The binder covers a surface of helices and loops on the N-terminal Rossmann domain of yeast mitochondrial ketol-acid reductoisomerase, an enzyme of branched-chain amino acid synthesis. This surface mixes nonpolar side chains, charged groups and exposed backbone.

Target sequence: VETVYERADWPREKLLDYFKNDTFALIGYGSQGYGQGLNLRDNGLNVIIGVRKDGASWKAAIEDGWVPGKNLFTVEDAIKRGSYVMNLLSDAAQSETWPAIKPLLTKGKTLYFSHGFSPVFKDLTHVEPPKDLDVILVAPKGSGRTVRSLFKEGRGINSSYAVWNDVTGKAHEKAQALAVAIGSGYVYQT

Starting minibinder, 89 residues: MTLEEKVKKLSLDQMKEVMKQGLKYLFGFDSDKEADDYYKKNYKDMSDEEIKEMFERLAKSVYNDEDGDYGDYITKEEFEEAVDKALNK

The predicted pose of the binder on its target:
Amino acid sequence: VETVYERADWPREKLLDYFKNDTFALIGYGSQGYGQGLNLRDNGLNVIIGVRKDGASWKAAIEDGWVPGKNLFTVEDAIKRGSYVMNLLSDAAQSETWPAIKPLLTKGKTLYFSHGFSPVFKDLTHVEPPKDLDVILVAPKGSGRTVRSLFKEGRGINSSYAVWNDVTGKAHEKAQALAVAIGSGYVYQT
Amino acid sequence: MTLEEKVKKLSLDQMKEVMKQGLKYLFGFDSDKEADDYYKKNYKDMSDEEIKEMFERLAKSVYNDEDGDYGDYITKEEFEEAVDKALNK
Repeated sequence: VETVYERADWPREKLLDYFKNDTFALIGYGSQGYGQGLNLRDNGLNVIIGVRKDGASWKAAIEDGWVPGKNLFTVEDAIKRGSYVMNLLSDAAQSETWPAIKPLLTKGKTLYFSHGFSPVFKDLTHVEPPKDLDVILVAPKGSGRTVRSLFKEGRGINSSYAVWNDVTGKAHEKAQALAVAIGSGYVYQT
Repeated sequence: MTLEEKVKKLSLDQMKEVMKQGLKYLFGFDSDKEADDYYKKNYKDMSDEEIKEMFERLAKSVYNDEDGDYGDYITKEEFEEAVDKALNK
């Protein structure tokens, strides 16, 4: 019963035009940050990585061609620069760090998650999604490694999307477009 | 002792110390004082029970080590080291 969207609905040229004024700040460079980040970069979109400086993820990002001061930043600096804040930290880390990240989510940004709706909203009885931002979910049906490998093969992983909050009236379209941009083949709403 | 057994022995204050170490890594603070100040500023409205629940979920995720994503906040090795340090305080 759910509408199915597909990668062919968003060719690269359309994605580039749609997101031409946007910066995707990927917070975390684990499995999903690796897969989604490299796919966004390969699509020619403006993507930056936000991770702790000089740690393992920072070094891994450098090995993958992310450049400190250009498209590799600390968490705080990346969030400040991003029009989309893609919180790809682990579910537990999302919950534990939410009080520190929430104040950085200024007006006009779009908040994005990938691991179902973030446990931070389910696990904290007093925490609700920000009411003043678009909040979207795109959940690939596989690991970040698989997200990356299928994209490189010219295919796409299947993904679901959901809209938790839509203040702009465009959150559904944003989620659909971004799902394709990160490498999805078929995208369905849940 | 297993990591799980060590975690069960932590007091709430020791759990907070482990969480502060994670924040220190995440944001690149140079000192424990910076991490303490950041924690006080941003976590002041969380109850002790909420902090305990949050920490326990983090610990469970570290035990399971799914996808290797924990290294963006605190690695499994860093978590174990922080727990050992907190217990030996």

All structures and binding outcomes here are computer predictions, not measurements. Each variant is built from, and compared with, the current lead, which at first is the starting design.

## Variant 1: L26->E and D72->S

Binder L26, in helix 2, lies against target V75 and T97. The binder's loop residue D72 touches target G28 and Y29 and hydrogen-bonds to S57 and the backbone of Y29 and G30. The pair brings a large predicted loss, with no reliable binding pose. Placing a charge against nonpolar surface is probably costly, though the shorter serine may also contribute.

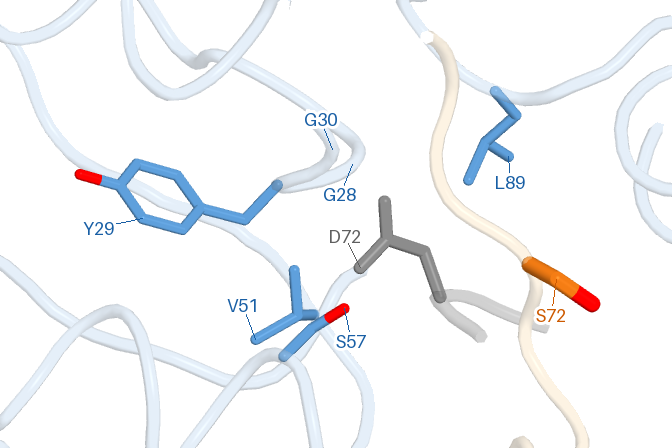
D72->S near target G28, Y29, G30 and S57, with the old side chain gray, the new one orange and target residues blue. Throughout, dashed lines are the polar contacts of just the one model drawn; some don't hold up in repeat predictions, and the text doesn't count them.

## Variant 2: M54->A

In helix 4, binder M54 rests against target S95 and E96. Alanine is predicted to diminish binding, and the binder's placement becomes uncertain. A methyl group presumably cannot fill the space that methionine occupies.

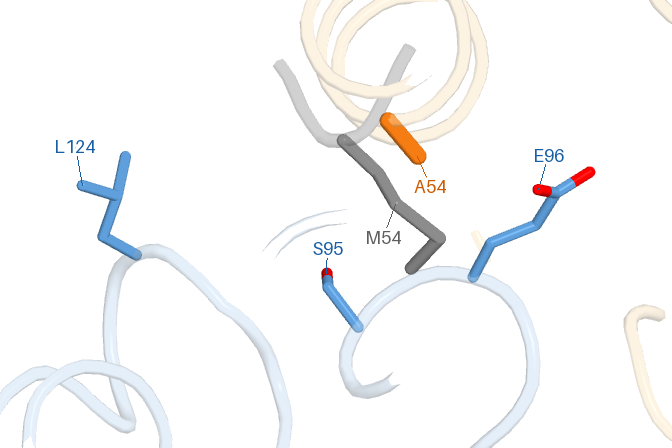
M54->A beside target S95, E96 and L124.

## Variant 3: L26->F

Phenylalanine alone replaces the binder leucine that meets target V75 and T97. The modelled interaction gets much stronger. F26 keeps those contacts and reaches target L89, although binder D69 loses a hydrogen bond to the backbone of target S31. The larger ring likely fills a hydrophobic recess more completely. This variant becomes the current lead.

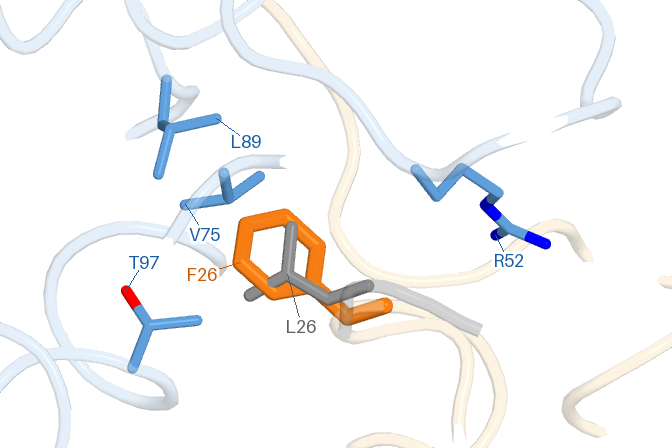
L26->F among target R52, V75, L89 and T97.

## Variant 4: F26->Y

This substitution adds a hydroxyl to the binder ring that contacts target V75, L89 and T97. A large predicted loss follows. Tyrosine touches the same residues, while binder Y70 leaves target S90. The hydroxyl may be crowded, or buried without a partner to replace the water it sheds.

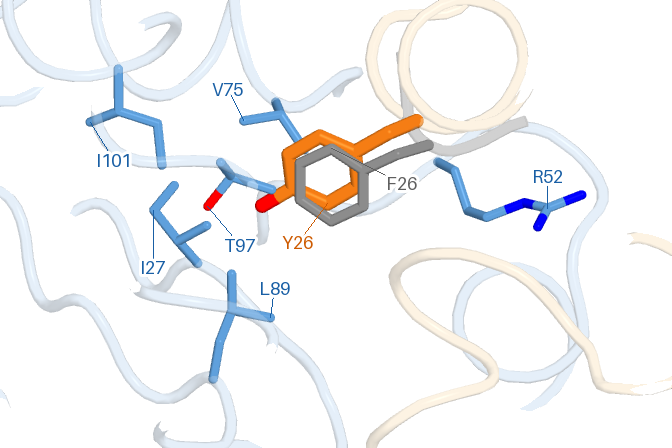
F26->Y with target V75, L89, T97 and I101.

## Variant 5: F26->Y and D69->N

The same tyrosine substitution, at target V75, L89 and T97, now accompanies a change in the loop. Binder D69 hydrogen-bonds with target S31, Q32 and G144, largely through their backbone, and touches S143. Modelled binding weakens sharply, and no dependable pose emerges. Tyrosine alone does comparable damage, so this says little about asparagine.

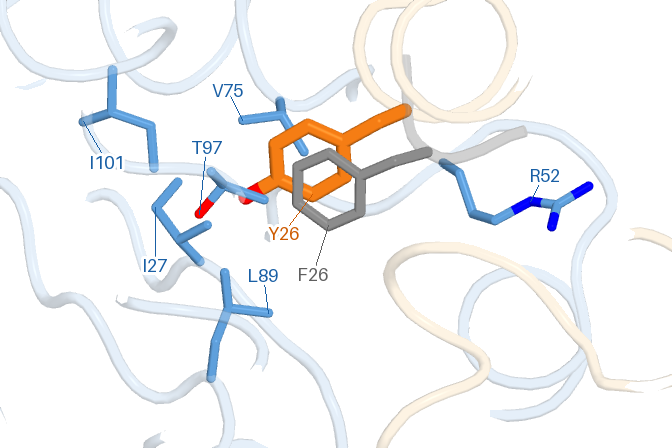
F26->Y shown against target V75, L89 and T97.

## Variant 6: D69->T and E78->N

Binder D69 bonds to target S31, Q32 and G144, while binder E78, in helix 5, forms a salt bridge with target R52. Replacing both is predicted to diminish binding greatly. T69 only grazes target G30 and S90, N78 makes an uncharged hydrogen bond to R52, and several other contacts disappear. Either the lost loop bonds or the lost charge pairing could be responsible.

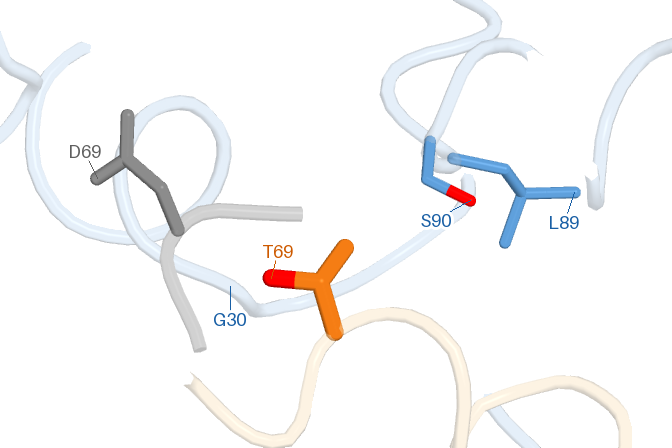
D69->T near target G30, L89 and S90, with the old binder laid onto the new pose.

## Variant 7: N42->F and G71->I

Binder N42, in helix 3, touches target A100, and binder G71 makes backbone hydrogen bonds with target L88 and S90. The modelled interaction gets weaker. F42 extends to target P103, but I71 loses the backbone bonds and merely skims target R52, A56 and S57. Glycine's close approach may be impossible with a branched side chain, although neither substitution is tested alone.

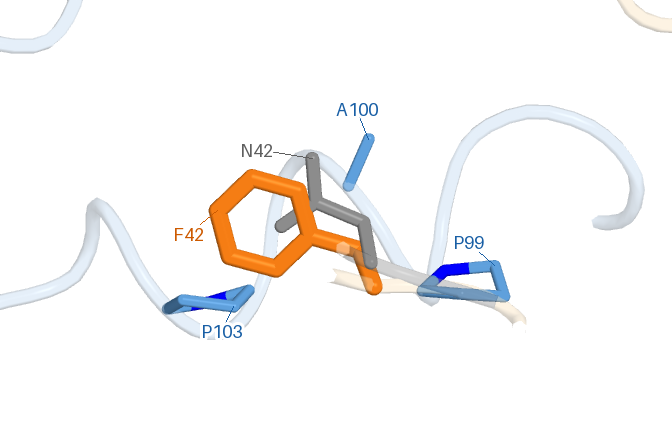
N42->F beside target P99, A100 and P103.

## Variant 8: Y43->W and R57->W

Binder Y43 hydrogen-bonds to the backbone of target E96 and leans on P99. Binder R57 lies in loose contact with target D91, A92, S95, F117, L124 and T125. The result is a large predicted loss. W57 presses against most of those neighbours, but W43 lacks the hydrogen bond, and binder F27 leaves target V75. Added bulk may not make up for a lost polar anchor, though the two effects cannot be separated.

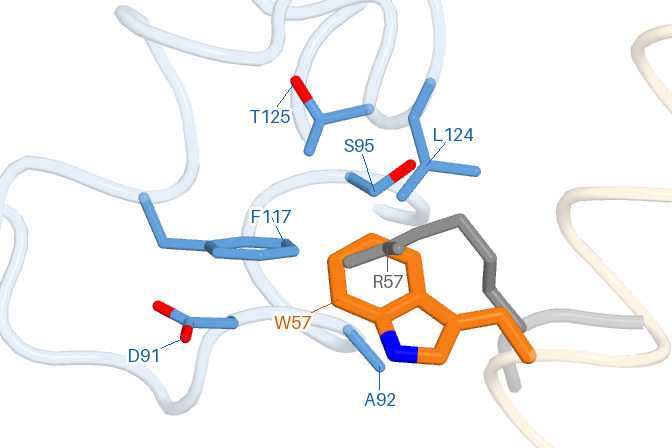
R57->W among target D91, A92, S95, F117 and T125.

## Variant 9: F26->L and Y43->V

Both of these binder rings sit at the interface, F26 at target V75, L89 and T97, and Y43 at E96 and P99. With the aliphatic replacements, predicted binding falls steeply and the pose is unreliable. Restoring leucine undoes the earlier gain, which could be explanation enough; valine also cannot supply tyrosine's hydrogen bond.

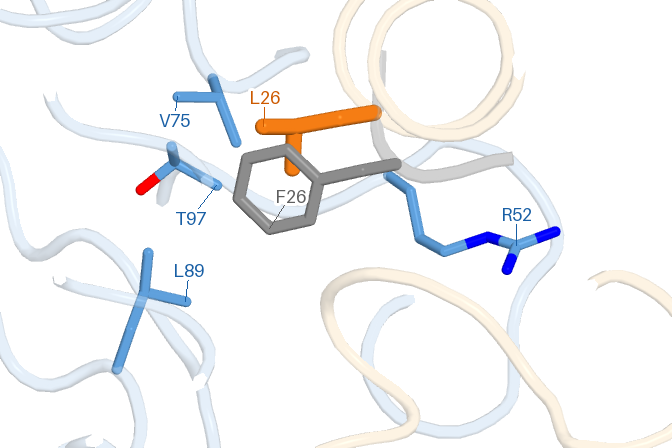
F26->L with target R52, V75, L89 and T97.

## Variant 10: F27->Y

Binder F27 lies across target V75 and A100. With tyrosine, the modelled interaction is much weaker. The ring keeps A100 but loses V75, suggesting that it shifts to accommodate the hydroxyl and covers the nonpolar patch less well.

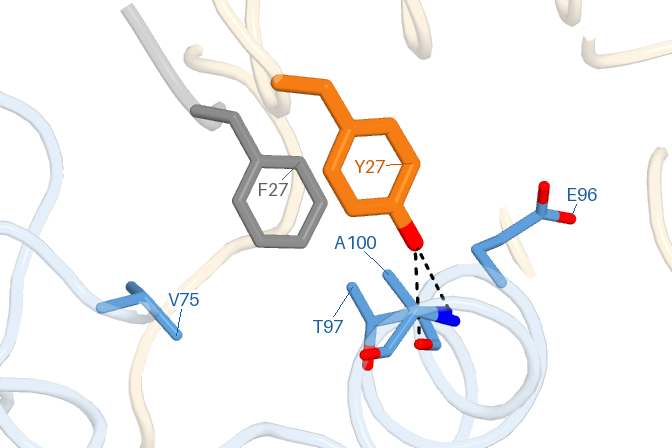
F27->Y near target V75, T97 and A100.

## Variant 11: Y73->L

Binder Y73 contacts target A93, E96 and T97, and its backbone hydrogen-bonds to R52. Predicted binding is essentially unchanged. Leucine preserves all these contacts, so the position apparently needs hydrophobic bulk more than a ring or hydroxyl. The current lead keeps tyrosine.

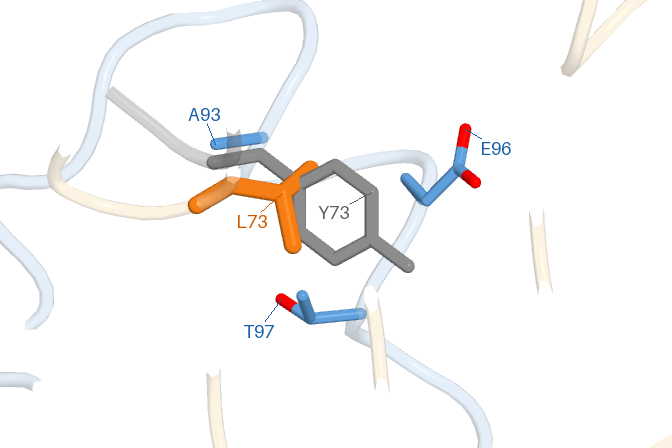
Y73->L against target A93, E96 and T97.

## Variant 12: F26->W

Tryptophan enlarges the binder ring that sits among target V75, L89 and T97. This is predicted to diminish binding, though less than tyrosine does. W26 adds a contact with target R52, but binder F27 loses target V75 and binder N42 loses target A100. The indole seems too large to fit without disturbing its neighbours.

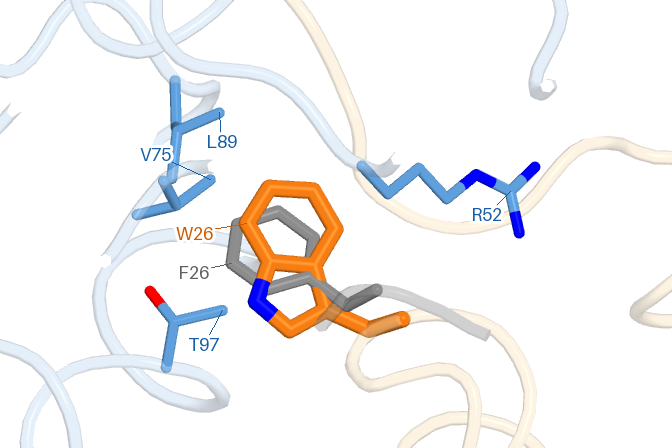
F26->W among target R52, V75, L89 and T97.

## Variant 13: Y43->L and L58->H

Binder Y43 bonds to the backbone of target E96 and touches P99, while binder L58 rests on E96. Together the substitutions give a large predicted loss. L43 retains only P99, H58 stays on E96, and surrounding contacts rearrange. The missing hydrogen bond is again a suspect, but so is the more polar histidine.

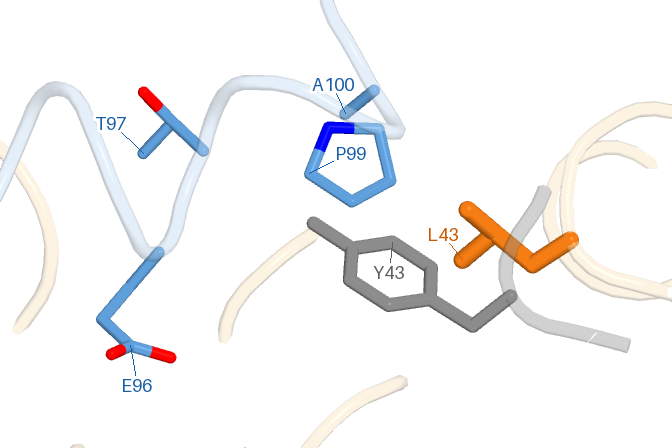
Y43->L beside target E96, P99 and A100.

## Variant 14: S61->A

Binder S61, in helix 4, only brushes target A92. Removing its hydroxyl makes the modelled interaction weaker. Alanine makes the same marginal contact, so the contacts offer no explanation.

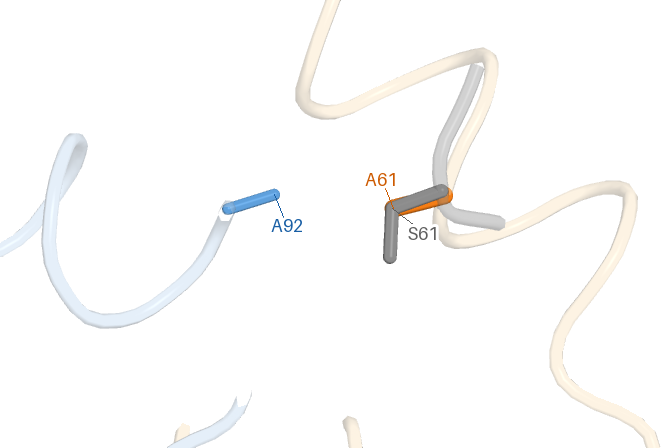
S61->A next to target A92.

## Variant 15: Y25->V and D69->E

Binder Y25 is at the fringe of target R52, and binder D69 engages target S31, Q32, S143 and G144. The pair is predicted to boost binding. V25 sits closer against R52, and E69 keeps aspartate's contacts while adding a hydrogen bond to S31. Elsewhere, binder M54 reaches target P99 and binder Y73 loses its backbone bond to R52. Glutamate's longer reach or valine's compact fit could account for the gain. Both are carried forward in the current lead.

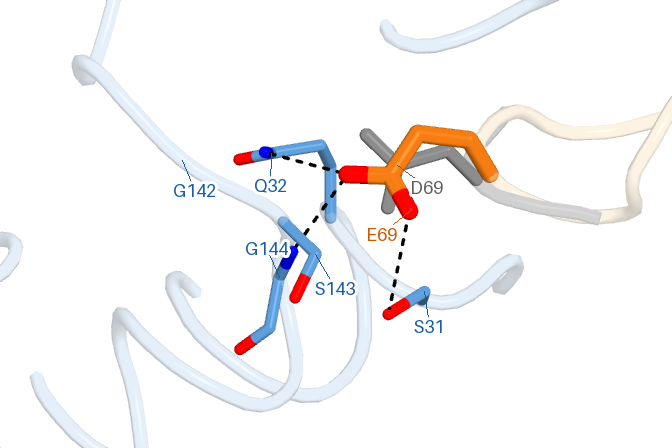
D69->E with target S31, Q32, S143 and G144.

## Variant 16: D72->E

In the current lead, binder D72 has only a glancing contact with target A93. Lengthening it leaves predicted binding about level. E72 finds no lasting partner on the target, which suggests that either acid mostly faces solvent. Aspartate stays.

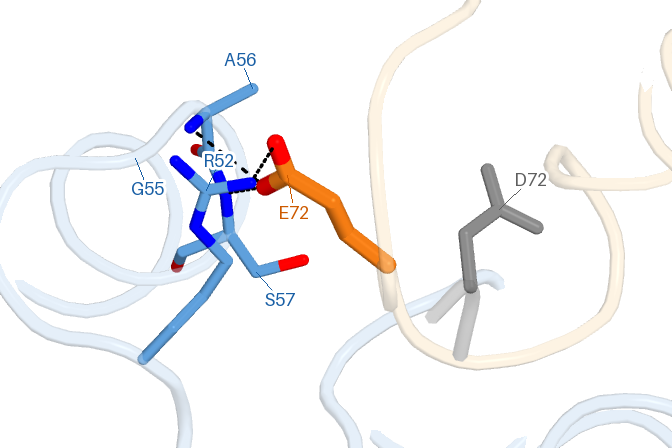
D72->E near target R52, G55, A56 and S57.

## Variant 17: M46->F

Binder M46, in the loop after helix 3, lightly touches target P99. Phenylalanine produces a predicted loss. It contacts target P99 and H126, while binder Y43 gives up target A100. The rigid ring may nudge its neighbours out of place, so added contact need not mean a better fit.

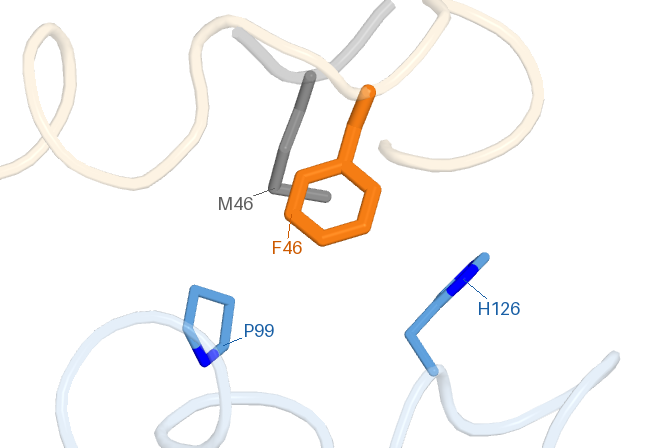
M46->F beside target P99 and H126.

## Variant 18: L58->Q

Binder L58 lies against target E96. With glutamine, the modelled interaction gets weaker. Q58 still meets E96, and some contacts even appear elsewhere, so the contacts do not explain the result. Leucine may better suit the carbon portion of the glutamate side chain, an idea consistent with the histidine variant.

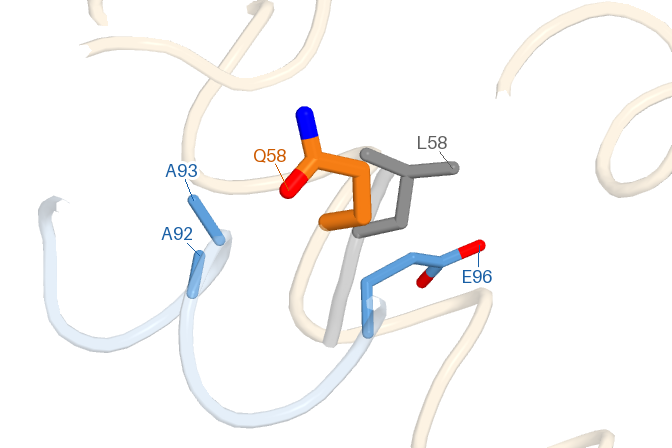
L58->Q near target A92, A93 and E96.

## What this target wants

The best design is variant 15, which carries Y25->V, L26->F and D69->E. It has a confidently modelled interface and a large predicted gain over the start.

Final sequence: MTLEEKVKKLSLDQMKEVMKQGLKVFFGFDSDKEADDYYKKNYKDMSDEEIKEMFERLAKSVYNDEDGEYGDYITKEEFEEAVDKALNK

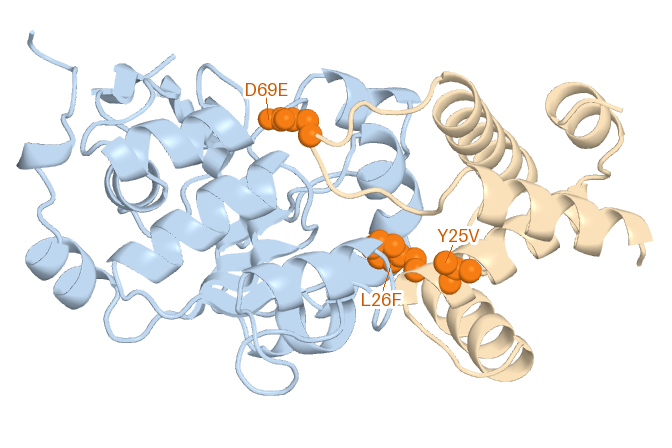
The final complex, with the target pale blue, the binder pale orange and side chains that differ from the start as orange spheres.

The predictions favor phenylalanine at binder positions 26 and 27, covering target V75, L89, T97 and A100. Position 26 is the clearest case: leucine appears too small, tryptophan too large and tyrosine's hydroxyl unwelcome. Along the target helix bearing E96 and P99, they favor binder M54 and L58 for nonpolar contact, and probably Y43 for its hydrogen bond to the target backbone.

In the binder loop, the favored arrangement has E69 bonding to target S31, Q32 and G144, Y70 nestled among target Q32, L88 to S90, S114 and H115, and G71 pairing with the target backbone. Binder V25 and E78 meet target R52. Support for these choices comes from paired substitutions or the modelled structure alone. Position 73 accepts leucine or tyrosine, position 72 accepts either acid, and serine is preferred to alanine at 61 for unclear reasons.

The predictions argue against adding hydroxyls at 26 or 27, trimming M54 to alanine, making position 58 polar, and adding large rings simply to touch more of the target.